# Side-chain swaps in a minibinder for pyridoxamine 5'-phosphate oxidase

The target is pyridoxamine 5'-phosphate oxidase.

Target sequence: MNDVKEFLEQNPVEYLATIGLDGEAKVRPIMYYFEENGKYYFCTSTQKPMYKELEANPKFELTAANPEFKWLRISGEVEWIDDIELKQKVIDSNELVESLYGSGDNPIFAVFTIKEGAKAVIADFSGEPAKKYEL

Starting binder: GTERTARRLAKRSDSSIVRGVVAYLKAAGVKDLAGTLDDPLMITMYAIRQAKSQEEKLAILRRFFDEWRASQ

Predicted starting complex, target first:
Amino acid sequence: MNDVKEFLEQNPVEYLATIGLDGEAKVRPIMYYFEENGKYYFCTSTQKPMYKELEANPKFELTAANPEFKWLRISGEVEWIDDIELKQKVIDSNELVESLYGSGDNPIFAVFTIKEGAKAVIADFSGEPAKKYEL
Amino acid sequence: GTERTARRLAKRSDSSIVRGVVAYLKAAGVKDLAGTLDDPLMITMYAIRQAKSQEEKLAILRRFFDEWRASQ
Repeated sequence: MNDVKEFLEQNPVEYLATIGLDGEAKVRPIMYYFEENGKYYFCTSTQKPMYKELEANPKFELTAANPEFKWLRISGEVEWIDDIELKQKVIDSNELVESLYGSGDNPIFAVFTIKEGAKAVIADFSGEPAKKYEL
Repeated sequence: GTERTARRLAKRSDSSIVRGVVAYLKAAGVKDLAGTLDDPLMITMYAIRQAKSQEEKLAILRRFFDEWRASQ
């Protein structure tokens, strides 16, 4: 059983914080797409501010909560994916992504995963200690 | 316009709605759809997947198009 994977699957819209080029906190929604071999995959456009921010500084934190006020937080660094076949899997997994980008070799289509060593926390208001994971 | 498009699209499957919204925006001249509208589109399509009825889908599509038009 993998609690982090399950939470991402059930709550595929997360909110990603990055370090802005101006040194200030920035945040926006992102979508989780799939897990393969213990890694979680996300995508963006190379033309968006968040891509440029993560390229300059790969550190991030993301969060999501469910309707029962259970929440996930992951902090770590992004790792960019160059493998076109793996990028194509993101395209194949979601009709909106396919409609926006067409194929995994689109030069503005960027895919990232969470670099090994990231920390995750799942917590709620039950009074029990937060569950901690290393990804 | 956008009202007629929303009414037509709300009757379709979720994946057909996605393709129809994207096609409409491209035809309306939006050149960098991924770079400018992907967040609003992502949230809209997620909401469409959660909707329980055609009427709810229509309301979601109207809101998207109204907000997009207001930003032009």

Every structure and binding outcome here comes from computation, not from experiment.

## Trial 1: R19K

The starting design is our reference until a variant outranks it. Its R19, on helix 2, has no consistent contact with the target. From what the model says, R19K likely has little effect on binding.

The lysine finds no partner either, which may explain the tie. Elsewhere, binder M42 and I43 pick up target Y33 and M31, respectively. The reference stays.

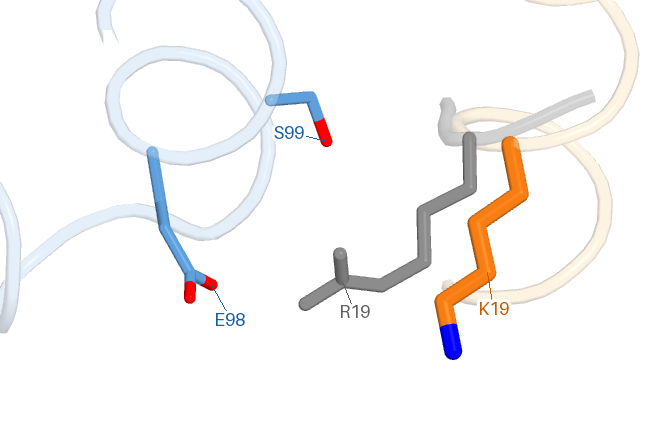
R19K near target E98 and S99, with the old side chain gray, the new one orange and target residues blue. The close-ups each come from a single predicted structure, whose polar contacts are dashed; the text follows the consensus of the predictions, so the two can differ.

## Trial 2: A34S

Binder A34, on helix 3, rests against target Y101. With A34S, predicted affinity is roughly maintained.

The serine cannot be placed reliably, so we cannot say what its hydroxyl does. We keep A34.

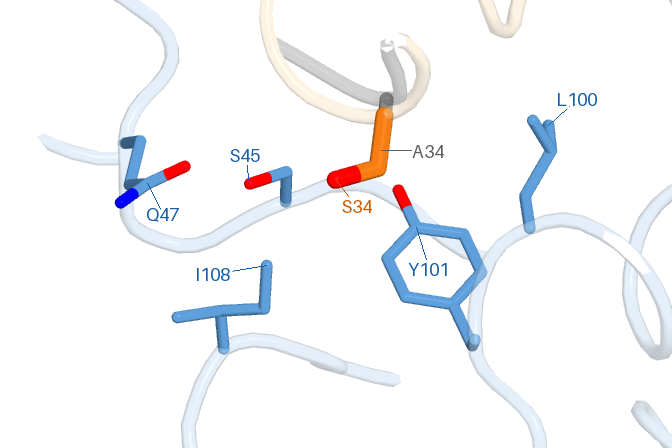
A34S among target S45, Q47, L100, Y101 and I108.

## Trial 3: L41E

Binder L41, on helix 3, lies against target L96. The swap L41E is expected to weaken the complex.

No dependable structure emerges, but a charged carboxylate is plausibly a poor substitute for leucine's fit against a hydrocarbon surface. L41 stays.

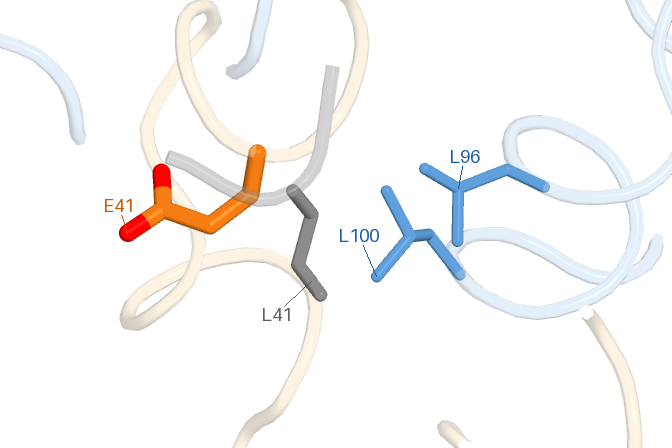
L41E beside target L96 and L100.

## Trial 4: R19H

This swap puts histidine in place of the binder's unengaged R19. According to the model, R19H likely leaves binding about the same.

Binder S15 gains a hydrogen bond to target E95, but H19 has no lasting contact, suggesting that position 19 contributes little in this reference. The swap is dropped.

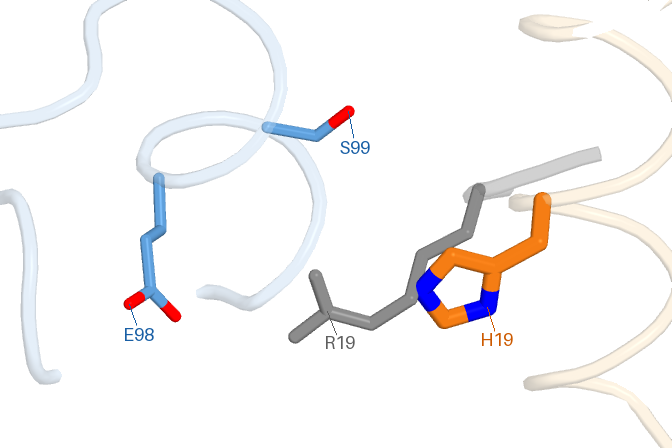
R19H near target E98 and S99.

## Trial 5: L41F

Here phenylalanine replaces binder L41, the partner of target L96. Predicted affinity worsens.

The geometry is too uncertain to read. Since both a charge and an aromatic ring lose ground, the site may need leucine's shape as well as its hydrophobicity. We retain L41.

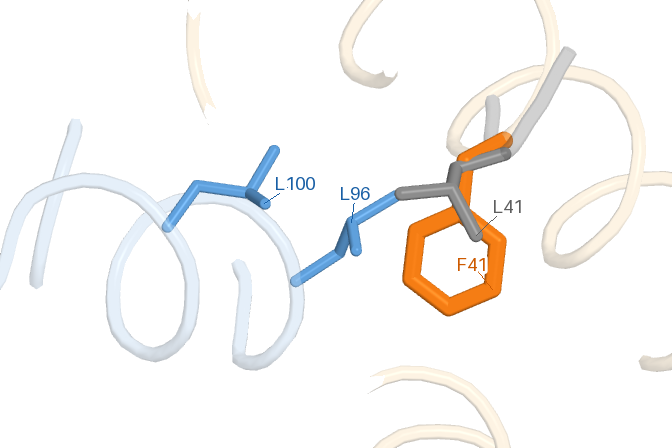
L41F beside target L96 and L100.

## Trial 6: D38I

Binder D38, on helix 3, sits against target K48 and forms a salt bridge with it. D38I is expected to leave the complex about as stable as before.

Isoleucine gives up the salt bridge but touches target K48, L100 and Y101. The added nonpolar contact probably offsets the lost charge pair. The reference keeps D38.

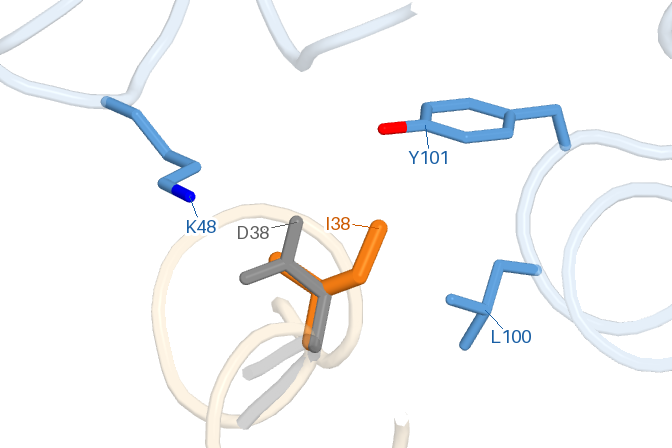
D38I with target K48, L100 and Y101.

## Trial 7: V22Q

Binder V22, on helix 2, leans on target S99. The model suggests that V22Q makes little difference to binding.

Glutamine hydrogen-bonds to S99, and binder I43 gains target M31, while binder L41 loses target L96. These changes may cancel. V22 stays.

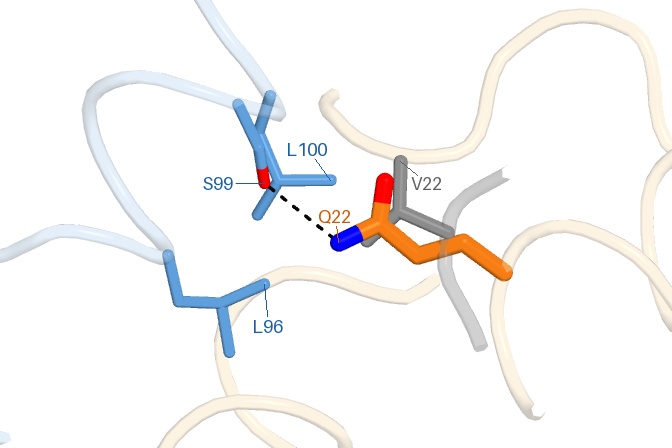
V22Q with target L96, S99 and L100.

## Trial 8: Q50K

Binder Q50, on helix 3, does not regularly touch the target. With Q50K, computed affinity holds about level.

Lysine makes no lasting contact either, so the new charge is probably too distant to matter. The reference is unchanged.

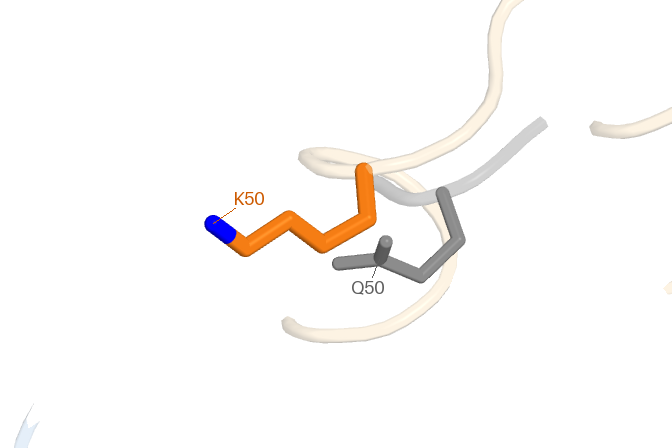
Q50K, with no target residue close enough to draw.

## Trial 9: R19L

Leucine now replaces binder R19, which has no settled partner in the reference. R19L is expected to leave the strength of the complex essentially unchanged.

Leucine does reach target E95, but a nonpolar contact with a charged residue presumably earns little. We keep R19.

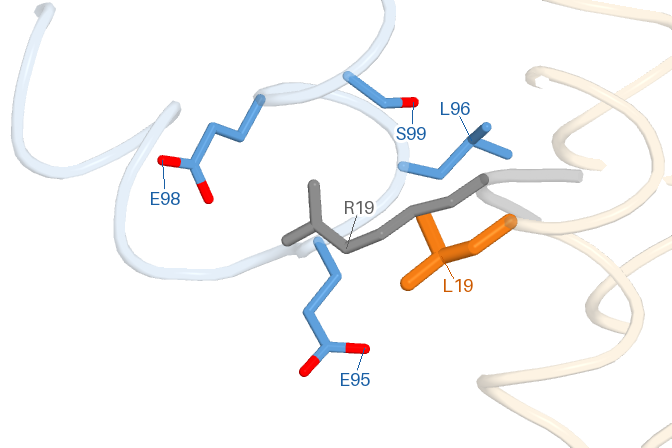
R19L with target E95, L96, E98 and S99.

## Trial 10: K26S

Binder K26, on helix 2, only grazes target S99. From what the model says, K26S likely has no real effect on binding.

The short serine has no regular contact, which suggests that lysine's light touch is worth little. The swap is not kept.

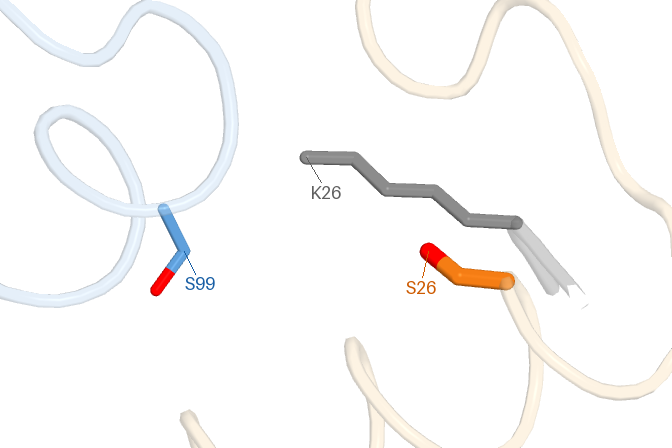
K26S near target S99.

## Trial 11: K26I

The same binder lysine, just brushing target S99, becomes isoleucine. Predicted affinity is about the same.

Isoleucine also fails to engage, probably because it is short and has no polar group to offer. The reference stands.

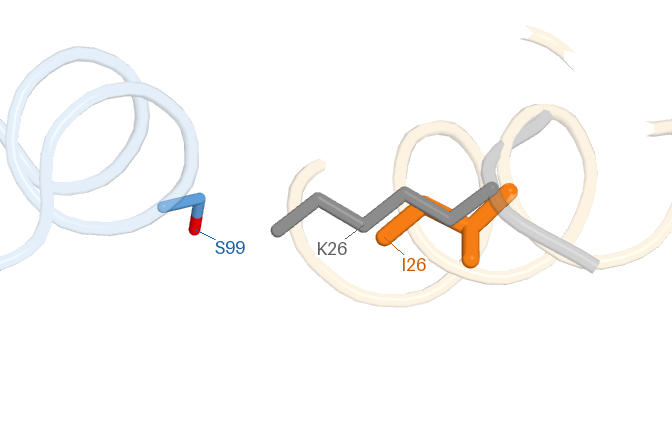
K26I near target S99.

## Trial 12: K26R

Arginine takes the place of binder K26 at the fringe of target S99. K26R is expected to strengthen the complex greatly.

R26 hydrogen-bonds to the backbone of S99. Its long reach and multiple hydrogen-bond donors likely allow a bond that lysine, serine and isoleucine miss. Charge alone seems insufficient, since lysine is positive too. This variant becomes the reference.

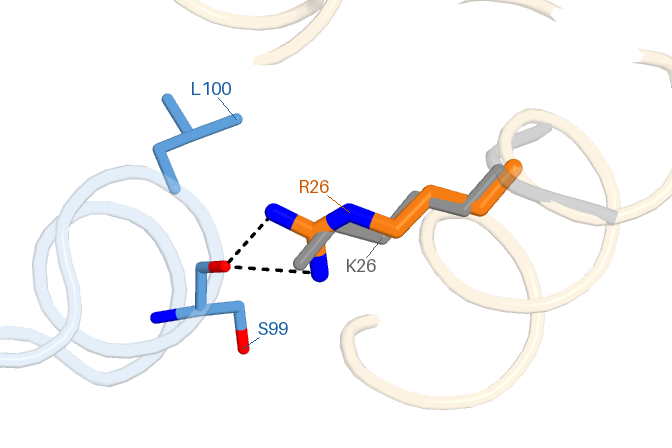
K26R with target S99 and L100.

## Trial 13: S15A

In the new reference, binder S15, on helix 2, lies against target E95. The model indicates that S15A likely enhances binding.

Alanine touches the same residue, so the contacts do not explain the gain. Its stronger preference for helices may steady this segment. We carry S15A forward with K26R.

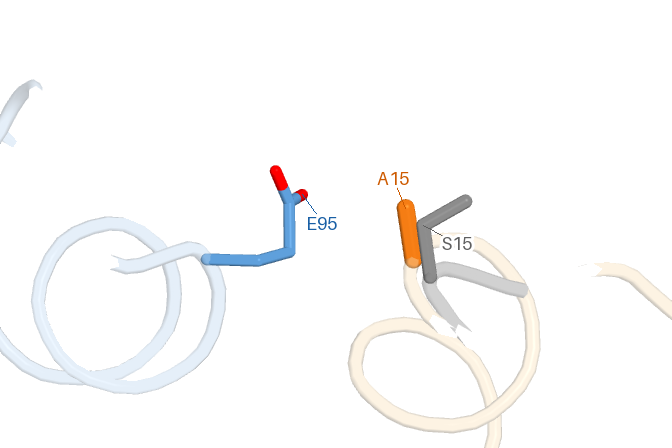
S15A beside target E95.

## Trial 14: M42H

Binder M42, on helix 3, lies across target strand residues P29, I30 and M31. With M42H, predicted affinity falls sharply.

Histidine keeps M31, touches target L96 and hydrogen-bonds to target Y33, but lets go of P29 and I30. Binder Y46 also loses M31. A rigid, polar ring probably cannot follow this surface as flexible methionine does, and the new hydrogen bond appears not to compensate. M42 stays.

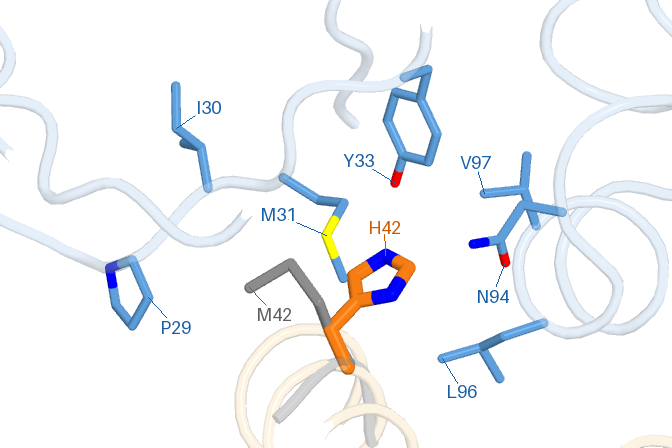
M42H among target residues including P29, I30, M31, Y33 and L96.

## Trial 15: V18W

Binder V18, on helix 2, nestles against target E95 and L96. V18W is expected to weaken the complex severely.

Tryptophan retains only E95. Binder M45 gains target M31 and L96, while binder Y46 loses M31. The rearrangement suggests a ring too bulky for the space between the helices. The swap is rejected.

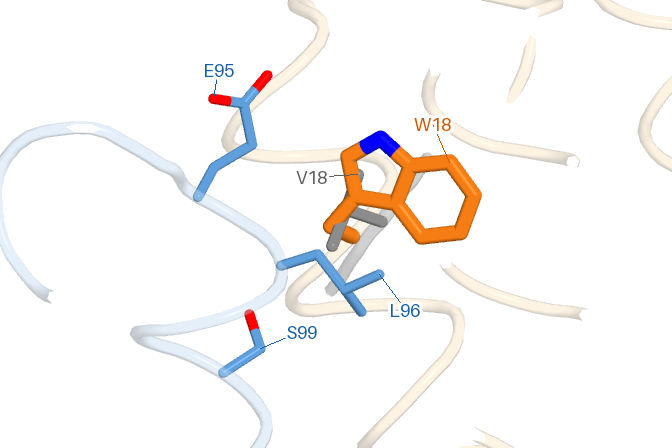
V18W with target E95, L96 and S99.

## Trial 16: R19L

We revisit R19L in the reference carrying K26R and S15A, where binder R19 rests on target E95 and forms a salt bridge with it. According to the model, the swap likely diminishes binding greatly.

Leucine still touches E95 but cannot pair with its charge. Binder A15 and V18 lose E95, and V22 loses target S99, although binder R26 gains a hydrogen bond to S99 and M45 reaches target L96.

Compare trial 9, where the same swap is neutral. The likely difference is that arginine now has a salt bridge to lose: tolerance in one background need not carry over to another. R19 stays.

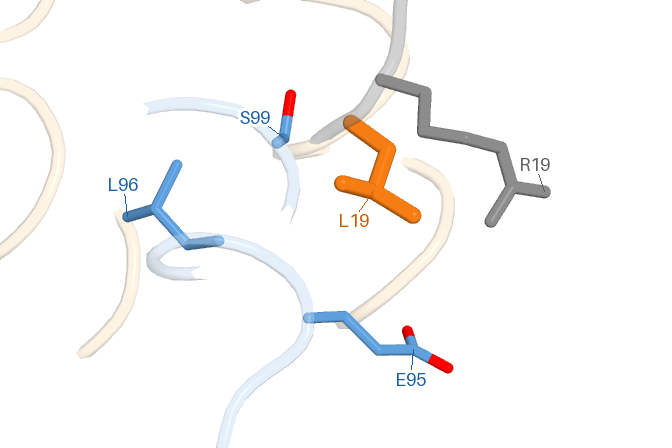
R19L with target E95, L96 and S99.

## Trial 17: I43L

Binder I43, on helix 3, contacts target P29. With I43L, predicted affinity improves.

Leucine has the same partner, so the contacts leave the reason open. Moving the branch away from the backbone may suit the helix or fit the proline ring better. I43L joins the reference.

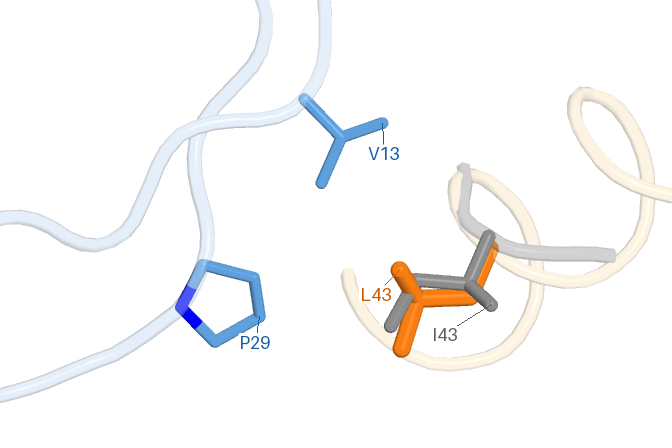
I43L beside target V13 and P29.

## Trial 18: A15Y

Binder A15 sits against target E95. A15Y is expected to make the complex much weaker.

Tyrosine still touches E95, but the salt bridge from binder R19 to that residue disappears. The large ring may crowd out the pair, consistent with trial 16. We keep A15.

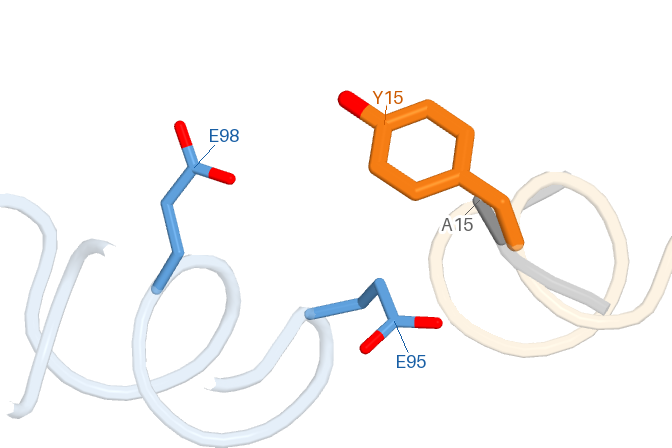
A15Y with target E95 and E98.

## Trial 19: V18A

Alanine replaces binder V18, which touches target E95 and L96. From what the model says, V18A likely enhances binding.

Alanine preserves both contacts, and binder M45 now reaches L96. Taken with V18W, this suggests that a small side chain lets the binder settle closer. The swap is kept.

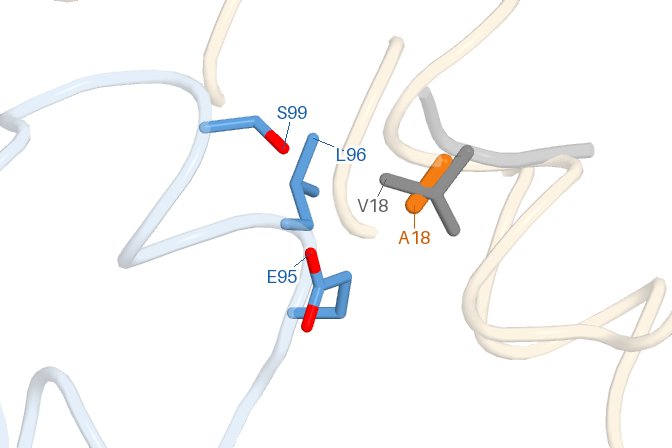
V18A with target E95, L96 and S99.

## The final design

The best design combines S15A, V18A, K26R and I43L. It ranks far above the start, and its interface is predicted with confidence.

Final binder: GTERTARRLAKRSDASIARGVVAYLRAAGVKDLAGTLDDPLMLTMYAIRQAKSQEEKLAILRRFFDEWRASQ

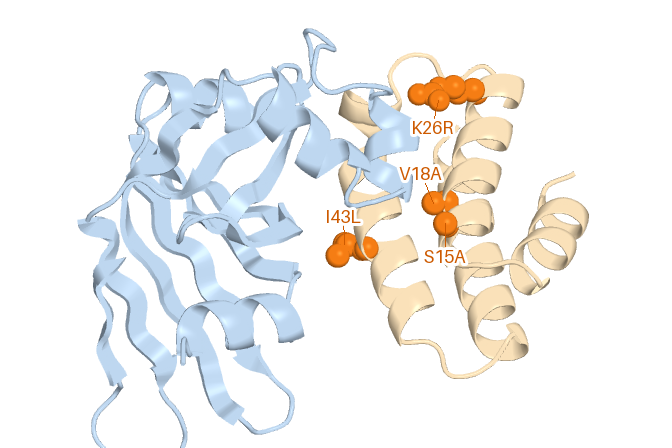
The final complex, with the target pale blue, the binder pale orange and side chains that differ from the start as orange spheres.

## What this target wants from a binder

On binder helix 2, the predictions favor alanine at 15, against target E95, and at 18, against E95 and L96. They also favor two arginines: R19 pairs with E95, and R26 hydrogen-bonds to the backbone of target S99 and L100 in the final design.

On helix 3, they favor nonpolar side chains of the proper shape: L41 on target L96, M42 across target P29 to M31, and L43 on P29. Binder M45 and Y46 extend this surface, and D39 pairs with target K48, but none of these three is varied. Binder positions 22, 34, 38 and 50 each tolerate the one swap tried, although only the starting background is tested.

The predictions disfavor bulky aromatics at 15 and 18, glutamate or phenylalanine at 41, histidine at 42, and removing R19 once it pairs with target E95.